# Fitting a nanobody to a YdeI/OmpD-associated protein

How can a binder cover greasy side chains when charged groups and exposed backbone lie among them? Burying the former can pay, but polar groups that lose water need new partners. This is the problem posed by the site on the target, a YdeI/OmpD-associated family protein from Phenylobacterium sp., whose sequence here may be a single domain.

Target sequence: MDTLFFPTPADFRRWLAEHHTSQTELSVGFWKVGSGKPSMTWPQSVDQALAHGWIDGVRHRIDEEAYRIRFTPRKASGIWSQVNLKRYVELDALGLIAPAGRAAYQAGKARSRQYSYEKPAEVFTAAELAQFQANAKAWAGF

Starting nanobody: QVQLQESGGGLVQAGGSLRLSCAASGSISSVPQMGWYRQAPGKQREFVAISARGFTIYAGSVKGRFTISRDNAKNTVYLQMNSLEPEDTAVYYCNVVRRNGLYWGQGTQVTVSA

Computed backbone of the complex, before any changes:
Amino acid sequence: MDTLFFPTPADFRRWLAEHHTSQTELSVGFWKVGSGKPSMTWPQSVDQALAHGWIDGVRHRIDEEAYRIRFTPRKASGIWSQVNLKRYVELDALGLIAPAGRAAYQAGKARSRQYSYEKPAEVFTAAELAQFQANAKAWAGF
Amino acid sequence: QVQLQESGGGLVQAGGSLRLSCAASGSISSVPQMGWYRQAPGKQREFVAISARGFTIYAGSVKGRFTISRDNAKNTVYLQMNSLEPEDTAVYYCNVVRRNGLYWGQGTQVTVSA
């Protein structure tokens, strides 16, 4: 599996837009902060993955200045962390979710309902969602 | 491991062109990513260009002026630099990404005079 470094999150977004349906995995390289080399950060990479229905895996060391993380499409049966659920909703409110990201979220939300939660995670009202759905211009700046 | 040797740097007037080369000690046909970085005195090393399989990335400041390419038969990656500006003055480093390591050349100086 080849490792690719992306200088910016926009570079990773372009790769995902072109390849997220045709590829089954990608090893993404990151230069550590102290290396003095430009790099997409790990939180930025997670945002791009969420937007396209992909998920990060376990971190692996390359050397003193770099590490890598394997990214894959989310499985429909996969469990979502609370952090990722909240982050997805934030990105969706900004209009930053692609169709594949929405499909992955809907599958995860349906699975969460099967567990009969005592207090549902309320994120948006219908009015709030309608307002954010009109905010398509935020996508251009992402 | 992999050894990288840059060449083709030098002194050029603004508006001129240079072609940098980076020769690798072994085959590059299986190398997924190769690139060029640069460092001006007193500044951090910055990204210039990356060539990956089916995917090329340029820094905004060089887009349209610089072209990265590679010749697998010669085990060499190139940076064609056109319309050079004094702000392009830097040491240019070749980078190769392999599955088991990251490799850097020693650098080649490019100086663009006004």

All structures and binding outcomes here come from computer prediction, not measurement. Residues are numbered sequentially along each chain, without an antibody numbering scheme. Each round mutates the working design, the best nanobody so far.

## Round 1

What happens in CDR2 with leucine in place of Ile50 and tryptophan in place of Phe55? Ile50 rests on target Pro7, and Phe55 on target Phe6, Arg14 and Trp15.

Prediction: Binding is expected to be weaker. No reliable pose emerges. Either new shape could fit poorly, and their effects cannot be separated.

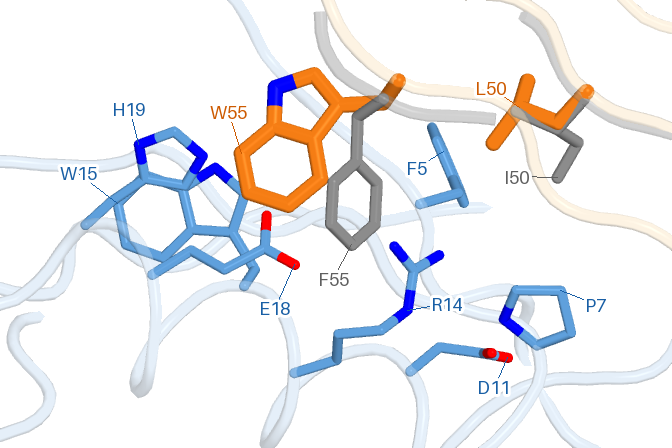
Trp55 and Leu50 are overlaid on the earlier pose near target Pro7, Arg14 and Trp15, with old side chains gray, new ones orange and target residues blue. Each close-up shows one of several predicted models, with close polar atoms joined by dashes; the text counts only contacts that most of the models share.

## Round 2

How does the nanobody fare with phenylalanine in place of both Gln33 and Leu102, and serine in place of Asn95? Gln33 packs against target Leu4 and Phe5, hydrogen bonding to the latter's backbone. Asn95 grazes target Trp31, while Leu102 meets target Phe5, Trp31, Ile62 and Asp63.

Prediction: The variant scores below the working design, and its placement is uncertain. Phenylalanine cannot make Gln33's side-chain hydrogen bond, one possible cost.

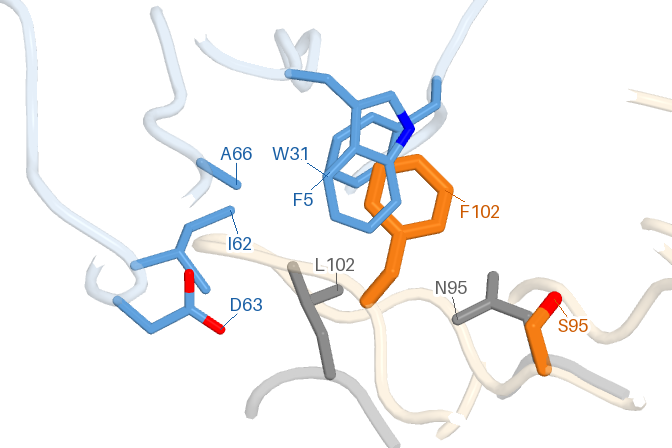
Phe102 and Ser95 are overlaid on the earlier pose near target Phe5, Trp31 and Ile62.

## Round 3

What about arginine in place of Pro32, a CDR1 residue lying against target Asp2?

Prediction: This mutation is predicted to impair binding, leaving no dependable pose. Although its charge complements aspartate, arginine may be too long here.

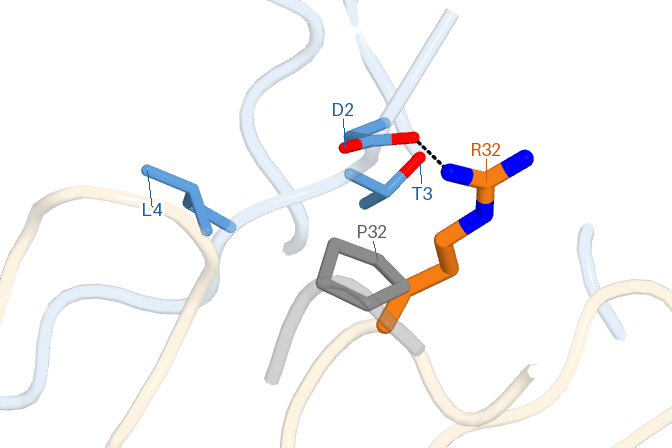
Arg32 is shown with target Asp2, Thr3 and Leu4.

## Round 4

What follows from isoleucine in place of Ala52 and valine in place of Ile57? Ala52 touches target Leu4, and Ile57 covers target Phe6, Pro7 and Asp11.

Prediction: The pair underperforms in silico, with no settled pose. Crowding at 52 or reduced reach at 57 might be responsible.

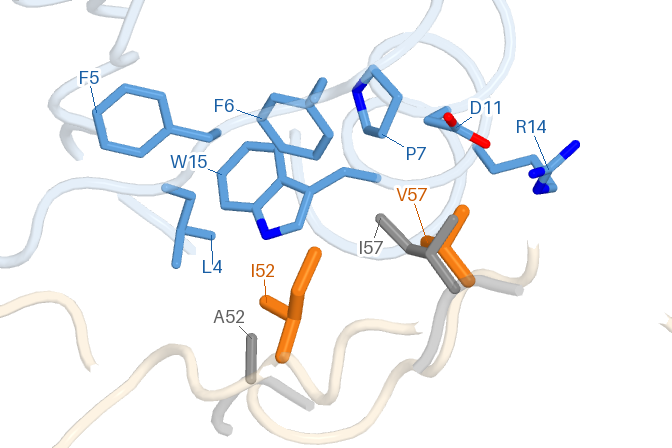
Ile52 and Val57 appear with target Leu4, Phe6, Pro7 and Asp11.

## Round 5

What is the effect of arginine in place of Gly101, a CDR3 residue with no lasting target contact?

Prediction: The modelled interaction gets stronger, and Arg101 is carried forward. It only brushes target Ile62, but neighbouring Asn100 now hydrogen bonds to target Thr3 and packs against target Arg68. Framework Arg45 also gains packing with target Lys37. Replacing flexible glycine may help by steadying the loop.

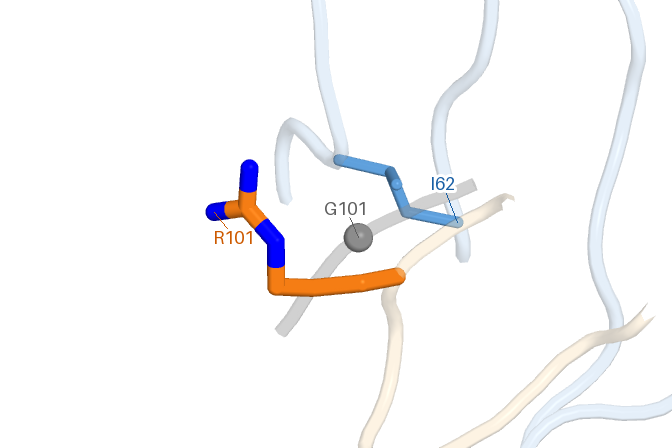
Arg101 is shown with target Ile62.

## Round 6

What happens with serine in place of Pro32 and glycine in place of Ala52? Pro32 lies against target Asp2, and Ala52 now just reaches target Leu4.

Prediction: Computed binding is weaker, and no trustworthy pose results. Both mutations add backbone freedom, which might loosen the loops.

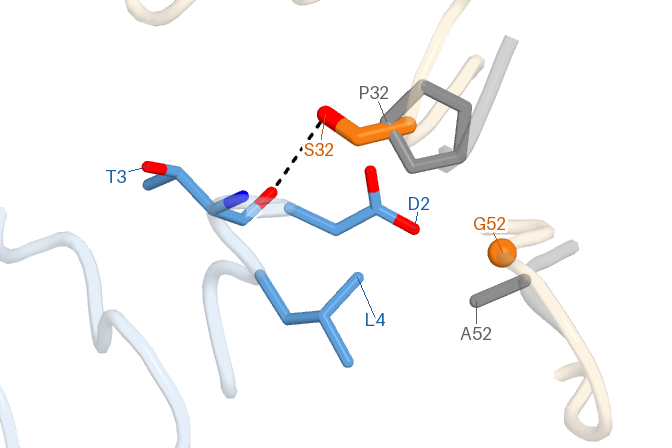
Ser32 and Gly52 appear with target Asp2, Thr3 and Leu4.

## Round 7

What about glycine in place of Pro32, leucine in place of Asn100 and phenylalanine in place of Leu102? The old residues contact, respectively, target Asp2; Thr3 and Arg68; and Phe5, Trp31 and Ile62.

Prediction: This variant scores below the working design and cannot be placed with confidence. Leucine cannot replace asparagine's side-chain hydrogen bonding, though the other mutations may contribute.

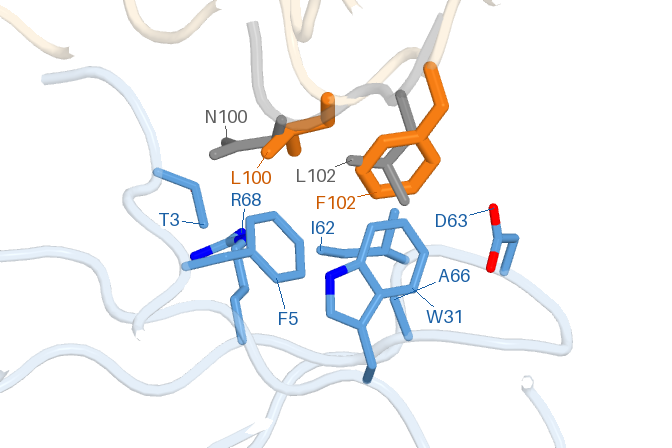
Leu100 and Phe102 appear with target Thr3, Phe5, Trp31, Ile62 and Arg68.

## Round 8

How does the design respond to asparagine in place of Pro32 and lysine in place of Arg53? Pro32 sits against target Asp2. Arg53, initially salt-bridged to that aspartate, now only skims it.

Prediction: The pair outperforms the working design in silico, and both mutations are kept. Asn32 retains the packing and adds a backbone hydrogen bond to target Asp2, while Lys53 has no consistent contact. The bond may explain the gain, but neither mutation is tested alone.

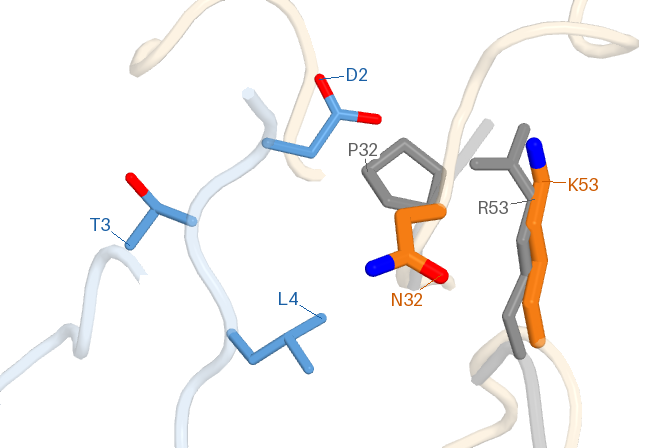
Asn32 and Lys53 are shown with target Asp2, Thr3 and Leu4.

## Round 9

What does isoleucine do in place of Phe55, whose ring lies against target Phe6, Arg14 and Trp15?

Prediction: Modelled binding is far weaker, with no reliable pose. Isoleucine remains hydrophobic but lacks the flat face that probably suits these aromatic and arginine neighbours.

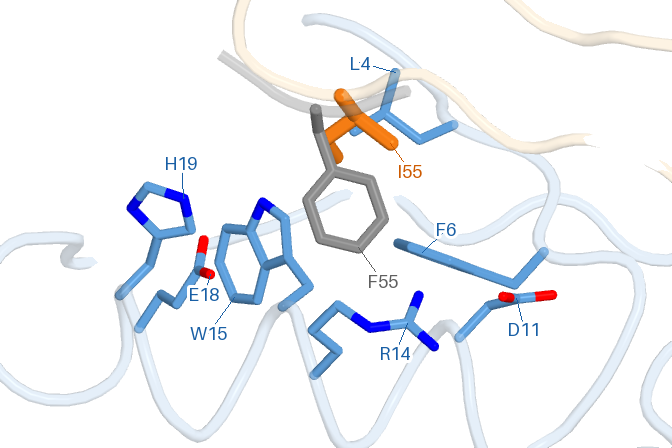
Ile55 is shown with target Phe6, Arg14 and Trp15.

## Round 10

What about glutamate in place of Asn32, which packs and hydrogen bonds with target Asp2?

Prediction: The variant scores far below the working design, and its pose is unresolved. Repulsion between neighbouring carboxylates is a likely cause, and extra length may also matter.

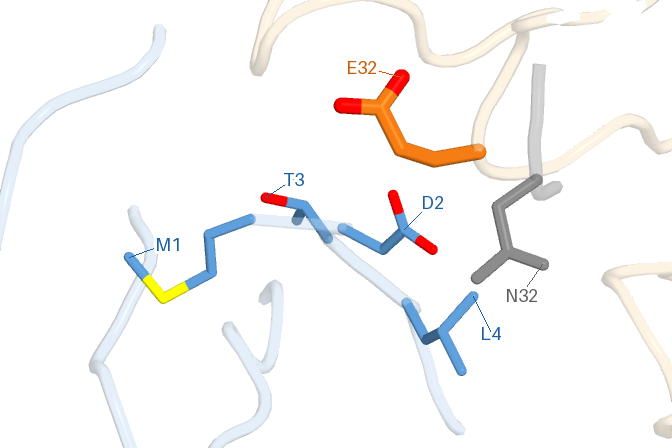
Glu32 appears with target Met1, Asp2, Thr3 and Leu4.

## Round 11

What changes with methionine in place of Ile57, currently touching target Pro7 and Asp11?

Prediction: Computed binding is about the same, so the working design stays. Met57 keeps target Asp11 and trades Pro7 for Phe6, apparently an even exchange of nonpolar contact.

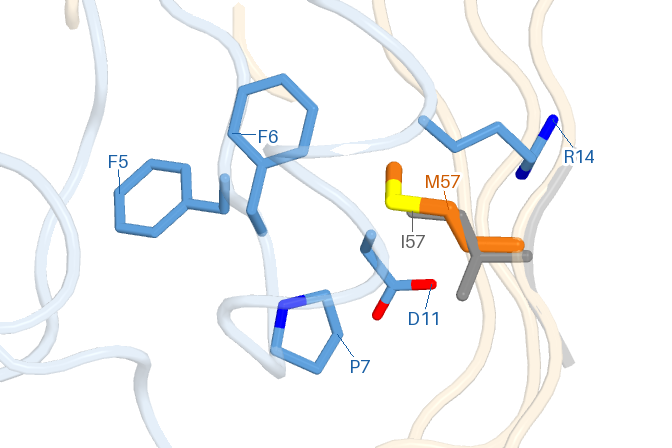
Met57 is shown with target Phe6, Pro7 and Asp11.

## Round 12

What results from isoleucine in place of both Val31 and Phe55? Val31 grazes target Asp2, and Phe55 meets target Phe6, Arg14 and Trp15.

Prediction: The modelled interaction gets weaker. Ile31 still only grazes the aspartate, Ile55 retains just target Phe6, and nanobody Thr56 loses its backbone hydrogen bond to target Arg14. Losing the ring probably matters most, though the contacts do not explain why the drop is milder than in round 9.

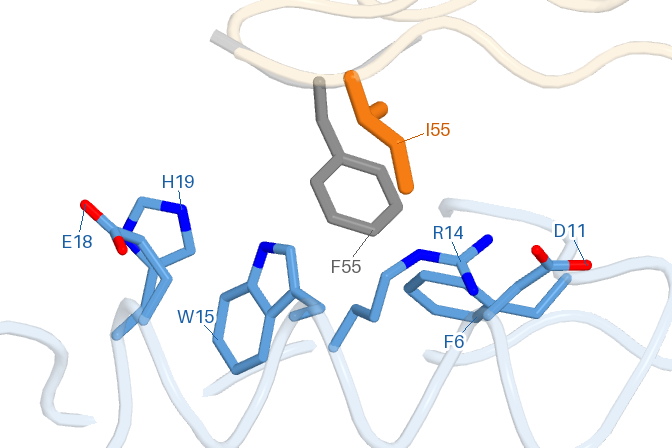
Ile55 appears with target Phe6, Arg14 and Trp15.

## Round 13

How do threonine in place of Ser30 and leucine in place of Ala52 fare? Ser30 lightly touches target Asp2, and Ala52 rests on target Leu4.

Prediction: Together they are predicted to impair binding severely, and no dependable pose is found. Leucine may overfill the space at 52, although Thr30 could share responsibility.

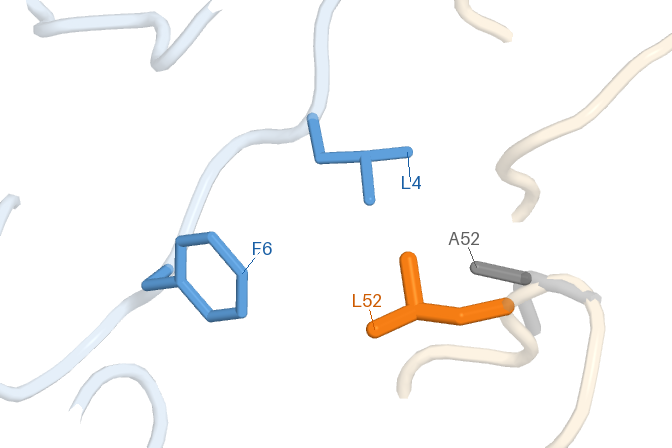
Leu52 is shown with target Leu4 and Phe6.

## Round 14

What happens with methionine in place of Ile57, glutamate in place of Arg98 and alanine in place of Leu102? Ile57 touches target Pro7 and Asp11, Arg98 has no stable contact, and Leu102 meets target Phe5, Trp31 and Ile62.

Prediction: The variant scores far above the working design, and all three mutations are kept. Met57 meets target Phe6 and Asp11, Glu98 has no stable partner, and Ala102 touches only target Trp31.

Nanobody Asn32 and Arg99 gain hydrogen bonds to the backbone of target Thr3, and Tyr37 packs against target Pro38. Nanobody Gln44 and Val97 lose contact with target Gly36 and Thr3, respectively. Since Met57 alone changes little, the CDR3 mutations may let that loop settle against the target backbone, but neither can be credited individually.

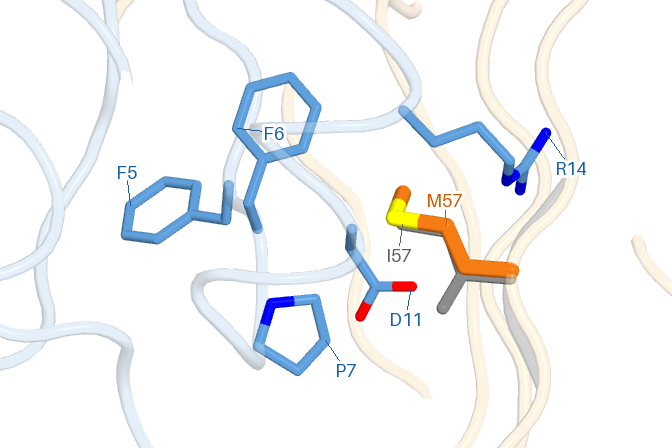
Met57 appears with target Phe6, Pro7 and Asp11.

## Round 15

What about valine in place of Ile50, which rests on target Pro7?

Prediction: Expected binding is far weaker. Val50 makes no sustained target contact, suggesting that one carbon less leaves it short of the proline.

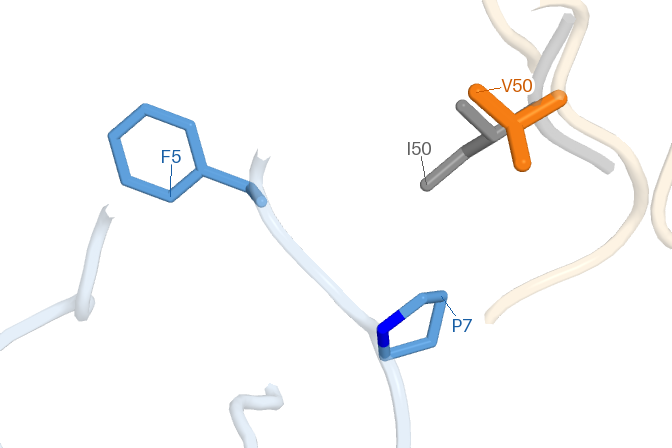
Val50 is shown with target Phe5 and Pro7.

## What does this target want from a binder?

The best design comes from round 14 and carries Asn32, Lys53, Met57, Glu98, Arg101 and Ala102. It scores far above the start, with a confidently predicted interface.

Final nanobody: QVQLQESGGGLVQAGGSLRLSCAASGSISSVNQMGWYRQAPGKQREFVAISAKGFTMYAGSVKGRFTISRDNAKNTVYLQMNSLEPEDTAVYYCNVVERNRAYWGQGTQVTVSA

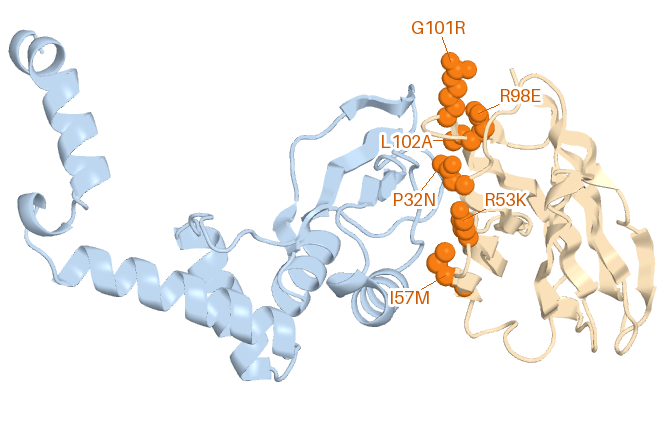
The final complex shows the target in pale blue and the nanobody in pale orange, with side chains that differ from the start as orange spheres.

The predictions favor hydrogen bonding along the target's N-terminal stretch, with nanobody Asn32, Arg99 and Asn100 engaging Thr3, and Gln33 engaging the Phe5 backbone. They also favor closely fitted nonpolar groups: phenylalanine at 55 against target Phe6, Arg14 and Trp15, isoleucine at 50 against target Pro7, and isoleucine or methionine at 57. In CDR3, arginine is preferred to glycine at 101, and the best combination has a small residue at 102.

The clearest mutations to avoid are arginine or glutamate at 32, valine at 50 and isoleucine at 55. Replacing Ala52, or using tryptophan at 55 or phenylalanine at 102, also accompanies weaker predicted binding, though these are tested only alongside other mutations.